The target was an AraC-type DNA-binding protein from Belliella.

Target sequence: MLEENSNYKNFDLNLYTFAKMLGLSPRALSKIIHDSVKIGFRQFLNQFRIKKAIEFIQRHKDVYRVQKYAALVGYSSRVAFLNDFKNHLGQSPEIYLKLLSNIK

Starting nanobody, numbered sequentially along the chain: QVQLVESGGGLVQPGGSLRLSCAASGSISNILNMGWYRQAPGEQRESVASMLEVGVAIYADSVKGRFTISRDNAKNTVALQMNSLKPEDTAVYYCHAVSAVGYSLSQYWGQGTQVTVSS

In silico complex, binder last:
Amino acid sequence: MLEENSNYKNFDLNLYTFAKMLGLSPRALSKIIHDSVKIGFRQFLNQFRIKKAIEFIQRHKDVYRVQKYAALVGYSSRVAFLNDFKNHLGQSPEIYLKLLSNIK
Amino acid sequence: QVQLVESGGGLVQPGGSLRLSCAASGSISNILNMGWYRQAPGEQRESVASMLEVGVAIYADSVKGRFTISRDNAKNTVALQMNSLKPEDTAVYYCHAVSAVGYSLSQYWGQGTQVTVSS
Repeated sequence: MLEENSNYKNFDLNLYTFAKMLGLSPRALSKIIHDSVKIGFRQFLNQFRIKKAIEFIQRHKDVYRVQKYAALVGYSSRVAFLNDFKNHLGQSPEIYLKLLSNIK
Repeated sequence: QVQLVESGGGLVQPGGSLRLSCAASGSISNILNMGWYRQAPGEQRESVASMLEVGVAIYADSVKGRFTISRDNAKNTVALQMNSLKPEDTAVYYCHAVSAVGYSLSQYWGQGTQVTVSS
């Protein structure tokens, strides 16, 4: 039984909470993200989630179904995940997973 | 279980340099930000430097130009190169990570490493 852990707490995923964790005002964090990547916080989070989904798919291939990969990176809507994934990679996650599963 | 493991603290003369390192171990995913806070005696913990997953560094004004943060996303590590150290940099330095899982943010803290800059 492990009792000494890192200081861990769960918080709602939003701009205010994230900014607080970084020691910034929400306005400052929003500006940093916008100036750096030319998108809003929601789009920034979705790009990050899709990149992580690609990493998980590459690692685990057909071990999980597409819906599981979507959930692992924070999507509750399969349709939203499919759209964002296709916008990012140019292919649906189903096709991408199939291609990876056929590669030696 | 997730642990942040720090190293690199110590005693240094004013004008000297130190490099802090931190690695996240365990099943941690979707790390949005990794970086460093510090706390001097009698003061509140303050952000020093951090790096978003997309490679954007965020520095406190007091360390800009002297400290450089780097992050290896594949290894879940962050390092802080501290140059031109001053007595006011003396503090316990804590590694800090923020991850996203589902609709929640989780933050993790290391146990801290002492940095002392003798005057």

Every structure and every change in binding described here was predicted by computation, not measured.

## Round 1: L105K

The first edit, L105K, put a charged lysine in the binder's CDR3. The starting design had no reliable pose, so the leucine had no partners we could name. Computed binding went down. The variant could not be placed with confidence either, leaving the cause unknown, and the start remained the running best.

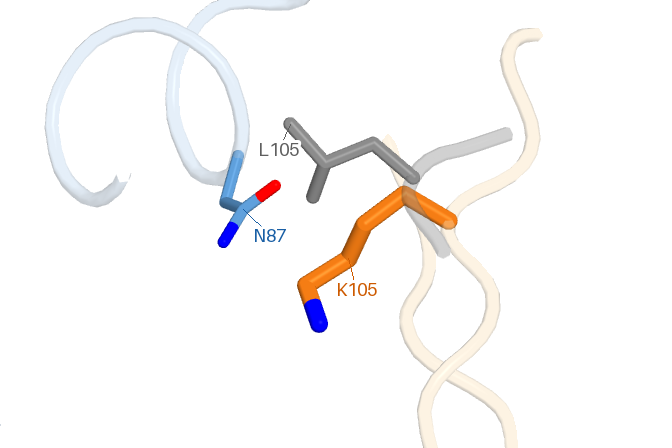
L105K near target Asn87, with the old binder laid onto the new pose, the old side chain gray, the new one orange and target residues blue. Only one of the repeated predictions is pictured each time, with dashes for its possible hydrogen bonds; the text follows the consensus of the predictions, so the two can differ.

## Round 2: I58L + Y108I

Next came I58L + Y108I, in CDR2 and CDR3, again at positions without assignable contacts. Computed binding held about level. The pose stayed uncertain, and neither edit was kept.

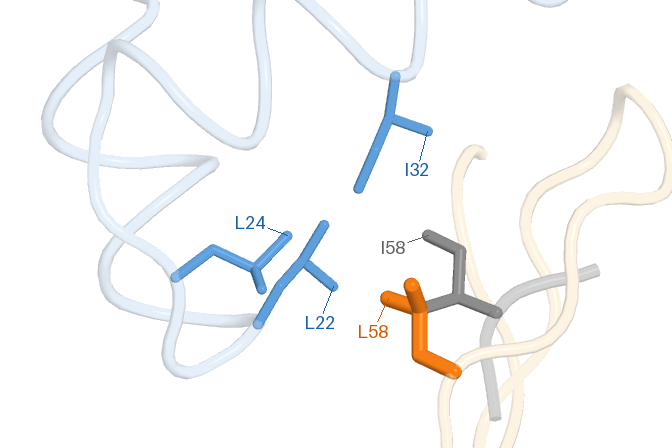
I58L beside target Leu22, Leu24 and Ile32.

## Round 3: N30S + L32F + Q107H

N30S + L32F + Q107H changed two CDR1 residues and one in CDR3, all with unknown partners. Together they took computed binding down. No dependable pose emerged to explain why, and the set was dropped.

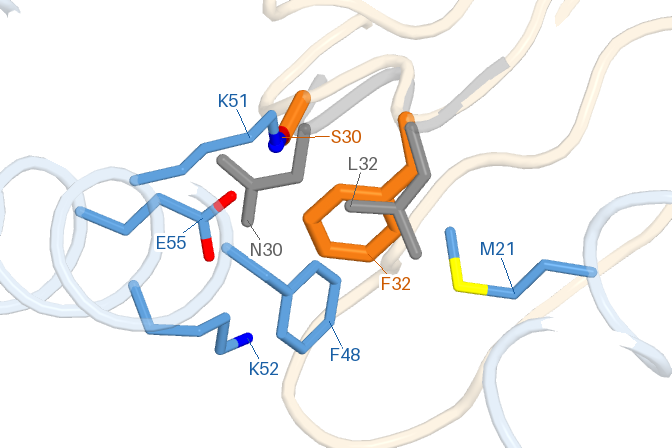
N30S + L32F with target Met21, Phe48, Lys51, Lys52 and Glu55, the old binder laid onto the new pose.

## Round 4: E53D

E53D shortened a CDR2 glutamate, its contacts still undefined, while preserving the charge. Computed binding was essentially unchanged. The binder still had no settled position, and the glutamate stayed.

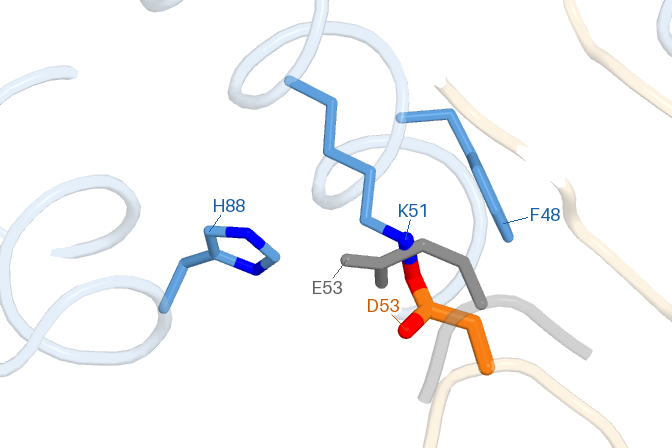
E53D near target Phe48, Lys51 and His88.

## Round 5: N30S

N30S now came alone, replacing a CDR1 asparagine whose contacts were unknown. Computed binding went up, giving a new running best. There was finally a credible pose, in which the serine grazed the target's helical Phe48 and Lys52. Such light contact explained little, though a smaller side chain may have let the loop settle against the helix.

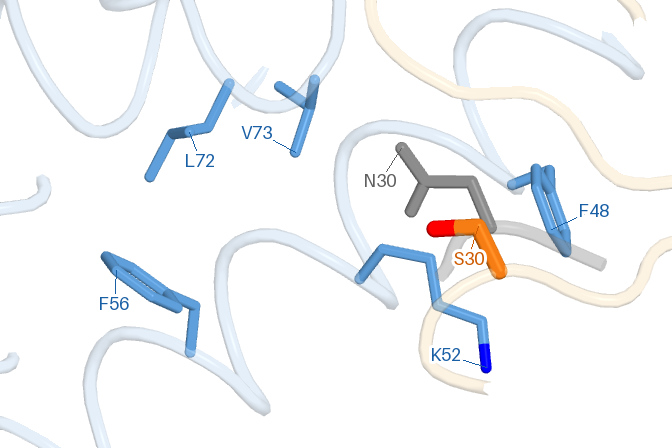
N30S with target Phe48, Lys52, Phe56, Leu72 and Val73.

## Round 6: L52F + A100G

In L52F + A100G, the outgoing CDR2 leucine had rested on the target's Phe18, and the CDR3 alanine on its Leu13. The pair raised computed binding and was carried forward.

The binder's Phe52 reached target Phe18, Leu29, Ile33 and Phe44, a hydrophobic cluster well suited to a broad ring. In CDR3, the backbones of Gly100 and Gly102 hydrogen-bonded to target Arg49 and Val73 respectively, while Val101 settled against target Lys52 and Val73. Fuller packing and a closer loop could both have contributed.

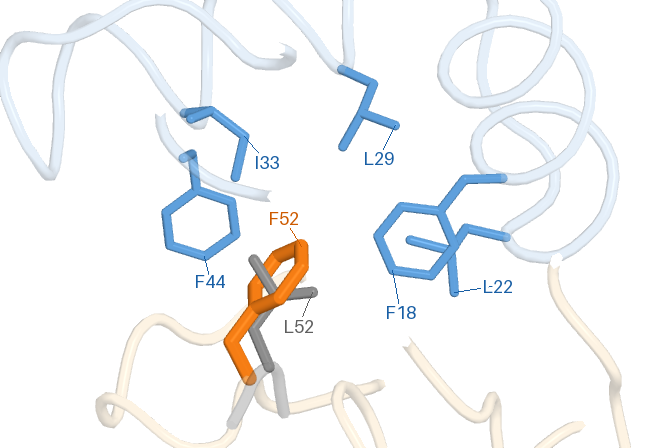
L52F among target Phe18, Leu22, Leu29, Ile33 and Phe44.

## Round 7: G100D

G100D added an acidic side chain where glycine's backbone had bonded to the target's Arg49. Computed binding fell, so glycine stayed. The aspartate made a salt bridge with that arginine and a backbone hydrogen bond to target Lys52, but binder Ser29 lost its own bond to that lysine, and binder Val101 lost its packing. The charge pair apparently did not repay the disturbance around it.

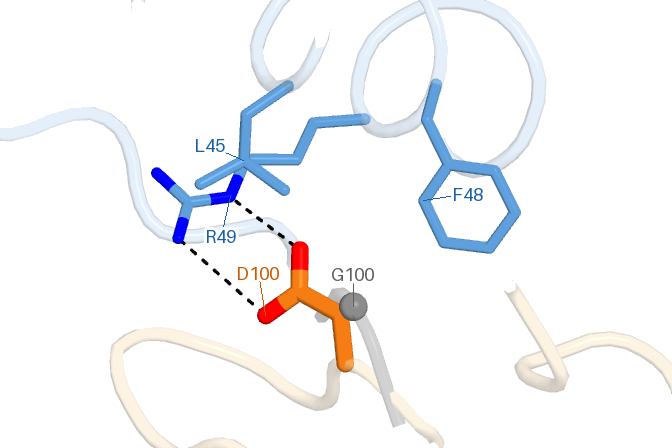
G100D beside target Leu45, Phe48 and Arg49.

## Round 8: N33V + F52I + E53I

N33V + F52I + E53I introduced three branched aliphatic residues. The asparagine had touched target Phe18 and Leu22, the phenylalanine had occupied the hydrophobic cluster, and the glutamate had lain against target Phe48 while forming a salt bridge with Lys51. Computed binding went down sharply, and the edits were discarded. The pose became unreliable, plausibly because ring and salt bridge disappeared together.

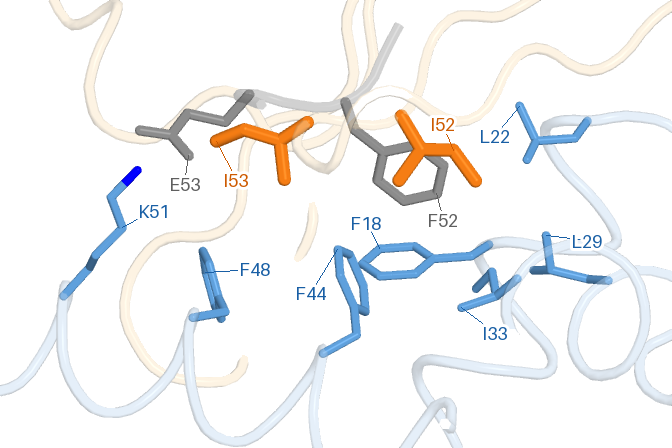
F52I + E53I with target residues including Phe18, Phe44, Phe48 and Lys51.

## Round 9: I31T + H96R

I31T + H96R replaced a CDR1 isoleucine that brushed the target's Phe48 and a CDR3 histidine that leaned on its Met21. A large drop in computed binding left the running best in place.

The threonine still brushed Phe48, and the arginine bonded to Met21's backbone, but the pose shifted. Despite new contacts, including one to target Glu55, the binder lost backbone bonds to target Arg49 and Lys52. Accommodating the long arginine may have moved it, though neither edit was tested alone.

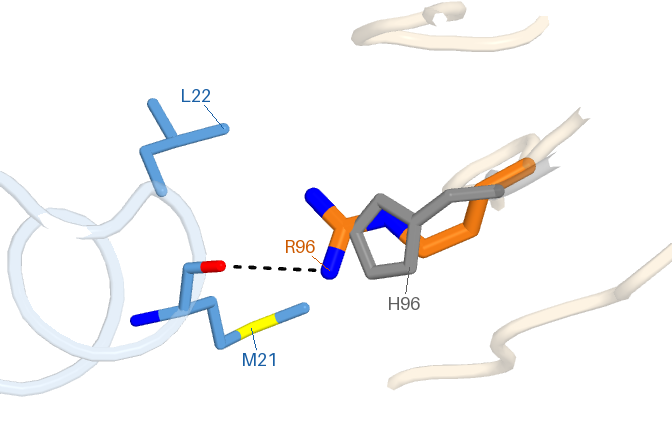
H96R beside target Met21 and Leu22.

## Round 10: E53F + V56T + Q107H

E53F + V56T + Q107H altered the glutamate paired with target Lys51, a CDR2 valine against target Ser36, and a CDR3 glutamine against target Met21. Computed binding dropped steeply, and nothing was kept. With no trustworthy pose to inspect, the missing salt bridge was only a suspect.

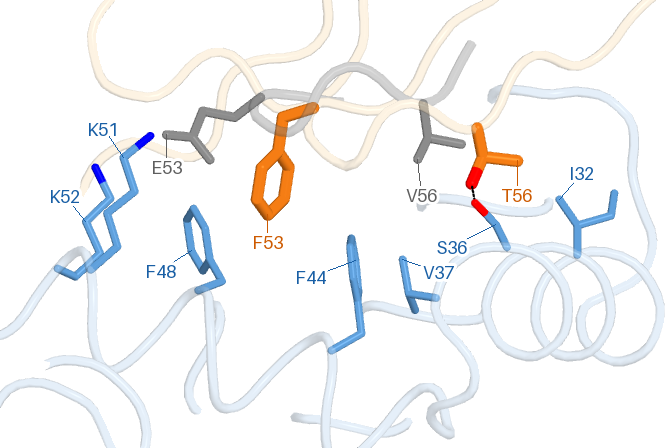
E53F + V56T with target residues including Ser36, Phe48 and Lys51.

## Round 11: L32I

L32I exchanged one isomer for another in CDR1, where leucine had nestled among the target's Phe18, Phe44 and Phe48. Computed binding went far down, and leucine stayed. Isoleucine no longer reached Phe44, and CDR3 lost hydrogen bonds to target Arg49 and Val73. Branching nearer the backbone probably fitted this aromatic patch poorly, with effects reaching the neighbouring loop.

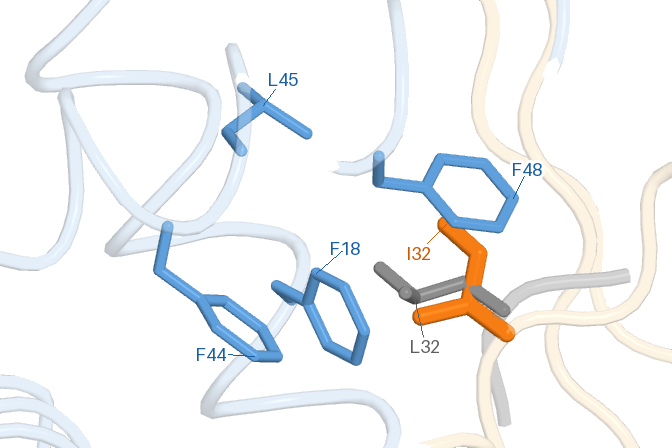
L32I among target Phe18, Phe44, Leu45 and Phe48.

## Round 12: S30F + L32I + L105F

S30F + L32I + L105F combined that swap with two rings. The serine had skimmed target Phe48, and binder Leu105 had contacted target Asn14, Phe18 and Met21. Computed binding declined, and the set was left behind.

The ring at 30 lay against target Phe48, Lys52 and Phe56, while that at 105 traded Met21 for target Leu45. Isoleucine again missed target Phe44, and the same CDR3 bonds vanished. The added packing may have partly offset that cost.

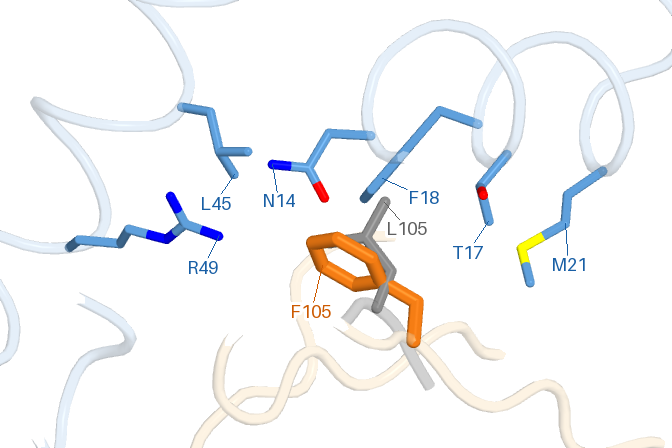
L105F with target Asn14, Thr17, Phe18, Met21, Leu45 and Arg49.

## Round 13: S30T + E53D + G102R

S30T + E53D + G102R changed the serine beside target Phe48, the glutamate bridging to target Lys51, and a glycine whose backbone bonded to target Arg49 and Val73. Down went computed binding, by a wide margin, and the running best stood. No clear pose remained. Arginine might have crowded CDR3, or the shorter acid might have strained the salt bridge.

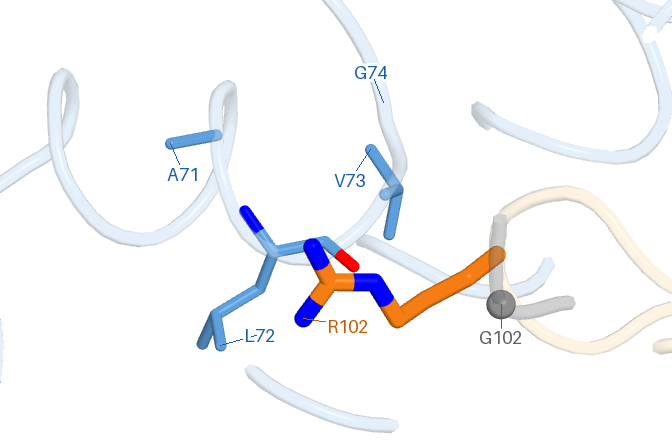
G102R near target Ala71, Leu72, Val73 and Gly74.

## Round 14: V101R

V101R replaced the CDR3 valine lying against the target's Lys52 and Val73. This lowered computed binding greatly and was not retained. The binder could no longer be placed reliably. A long cation was probably ill suited to a snug site near the target's positive Arg49 and Lys52.

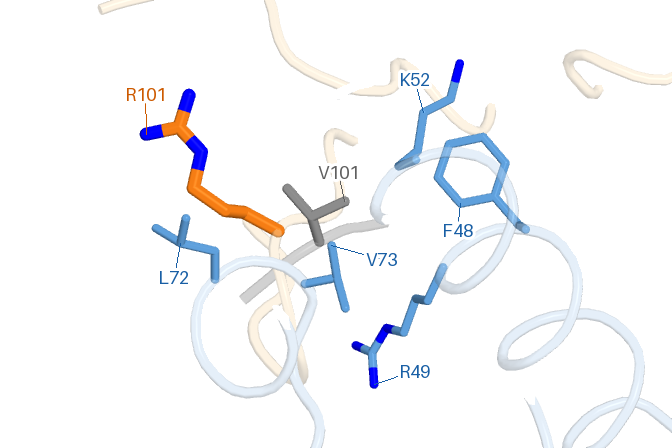
V101R laid onto the earlier design's pose, with target Phe48, Arg49, Lys52, Leu72 and Val73.

## Round 15: I31F

I31F enlarged a CDR1 residue that had made only glancing contact with the target's Phe48. Computed binding rose, and this became the running best. The ring itself still scarcely met Phe48, but binder Ser29 exchanged its backbone bond for side-chain hydrogen bonds to target Lys52 and Glu55, and binder Ser30 also bonded to that lysine. The benefit therefore seemed indirect, perhaps through the loop's shape.

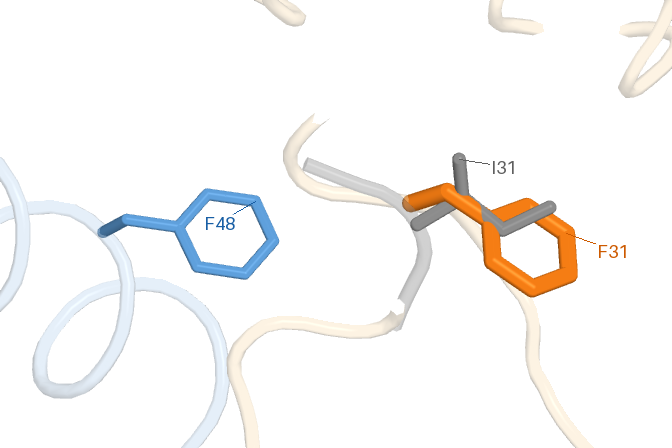
I31F beside target Phe48.

## Round 16: F52L

F52L restored the original leucine where the ring now touched target Phe18, Leu22, Leu29, Ile33 and Phe44. Computed binding plunged, so phenylalanine stayed. Leucine reached only Phe18, and hydrogen bonds to target Arg49 and Lys52 were lost, despite some new packing elsewhere. This reversal isolated the ring's value, which probably lay in spanning the cluster.

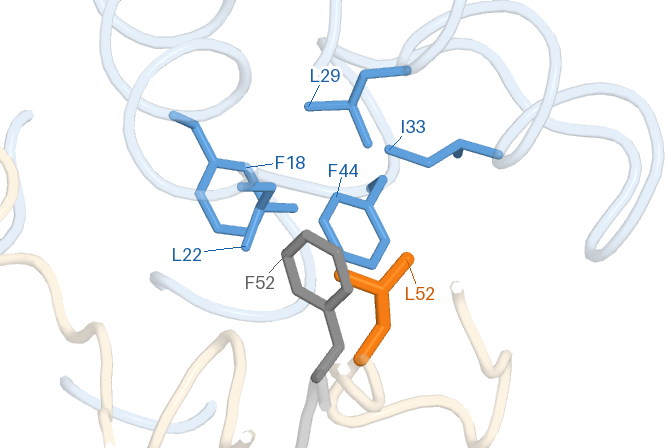
F52L among target Phe18, Leu22, Leu29, Ile33 and Phe44.

## Round 17: I28T + L32F + N33L

I28T + L32F + N33L all lay in CDR1. The isoleucine had lacked a consistent partner, the leucine had sat among target Phe18, Phe44 and Phe48, and the asparagine had touched Phe18. Computed binding went up, and all three were adopted.

The threonine hydrogen-bonded to target Arg59, the phenylalanine extended the old contacts to target Phe41 and Leu45, and the new leucine stayed against Phe18. Better filling of the aromatic patch was a plausible reason, but no edit could be credited alone. L32F had also appeared in round 3's losing set, so its context may have mattered.

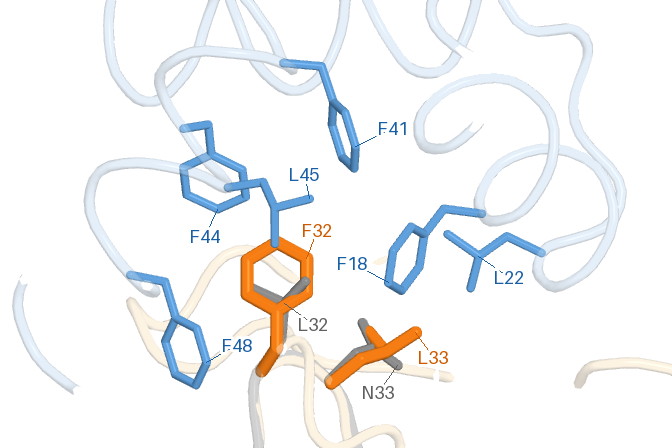
L32F + N33L with target Phe18, Leu22, Phe41, Phe44, Leu45 and Phe48.

## Round 18: E53L + Y103A + Q107H

E53L + Y103A + Q107H replaced the glutamate at target Phe48 and Lys51, a CDR3 tyrosine skirting target Ala71, Gly74 and Tyr75, and the glutamine on target Met21. Computed binding fell a long way, and the edits were dropped.

Leucine kept the Phe48 contact but could not form the salt bridge, alanine grazed only Gly74, and histidine still met Met21. Binder Ser30 also lost a bond to target Lys52. Losing the charge was a likely contributor, though not isolated.

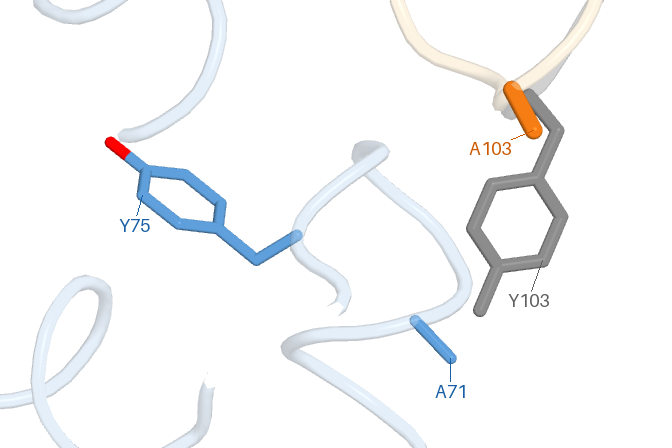
Y103A near target Ala71 and Tyr75.

## What the predictions favored

The best design came from round 17 and carried I28T + N30S + I31F + L32F + N33L + L52F + A100G. Its computed binding was far above the start's, and its interface was confidently predicted.

Final sequence: QVQLVESGGGLVQPGGSLRLSCAASGSTSSFFLMGWYRQAPGEQRESVASMFEVGVAIYADSVKGRFTISRDNAKNTVALQMNSLKPEDTAVYYCHAVSGVGYSLSQYWGQGTQVTVSS

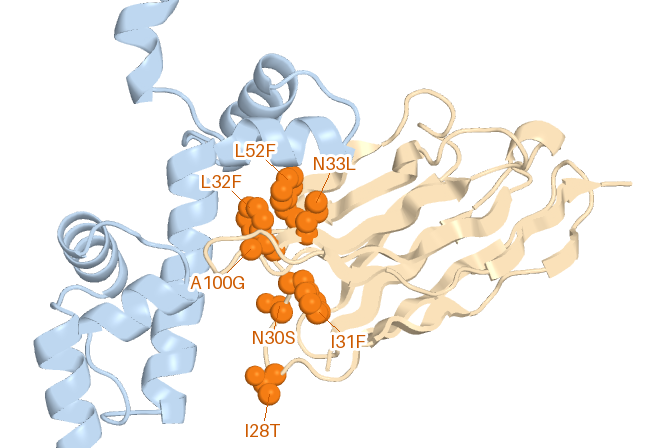
The final complex, with the target pale blue, the binder pale orange and side chains differing from the start as orange spheres.

The predictions favored aromatic rings at binder positions 32 and 52, covering the target's hydrophobic face around Phe18, Phe41 and Phe44. Nearby in CDR1, they favored phenylalanine at 31 and small hydroxyl side chains at 28 and 30, reaching target Arg59 and Lys52. In CDR3, they favored glycines at 100 and 102 around a compact valine, letting the backbone bond to target Arg49, Leu72 and Val73. Binder Glu53 seemed worth keeping opposite target Lys51: once a pose existed, every set replacing it lowered computed binding greatly, although other edits always came along.

The choices to avoid, by these predictions, were isoleucine at binder position 32, a smaller aliphatic residue at 52, and charged side chains at 100 through 102.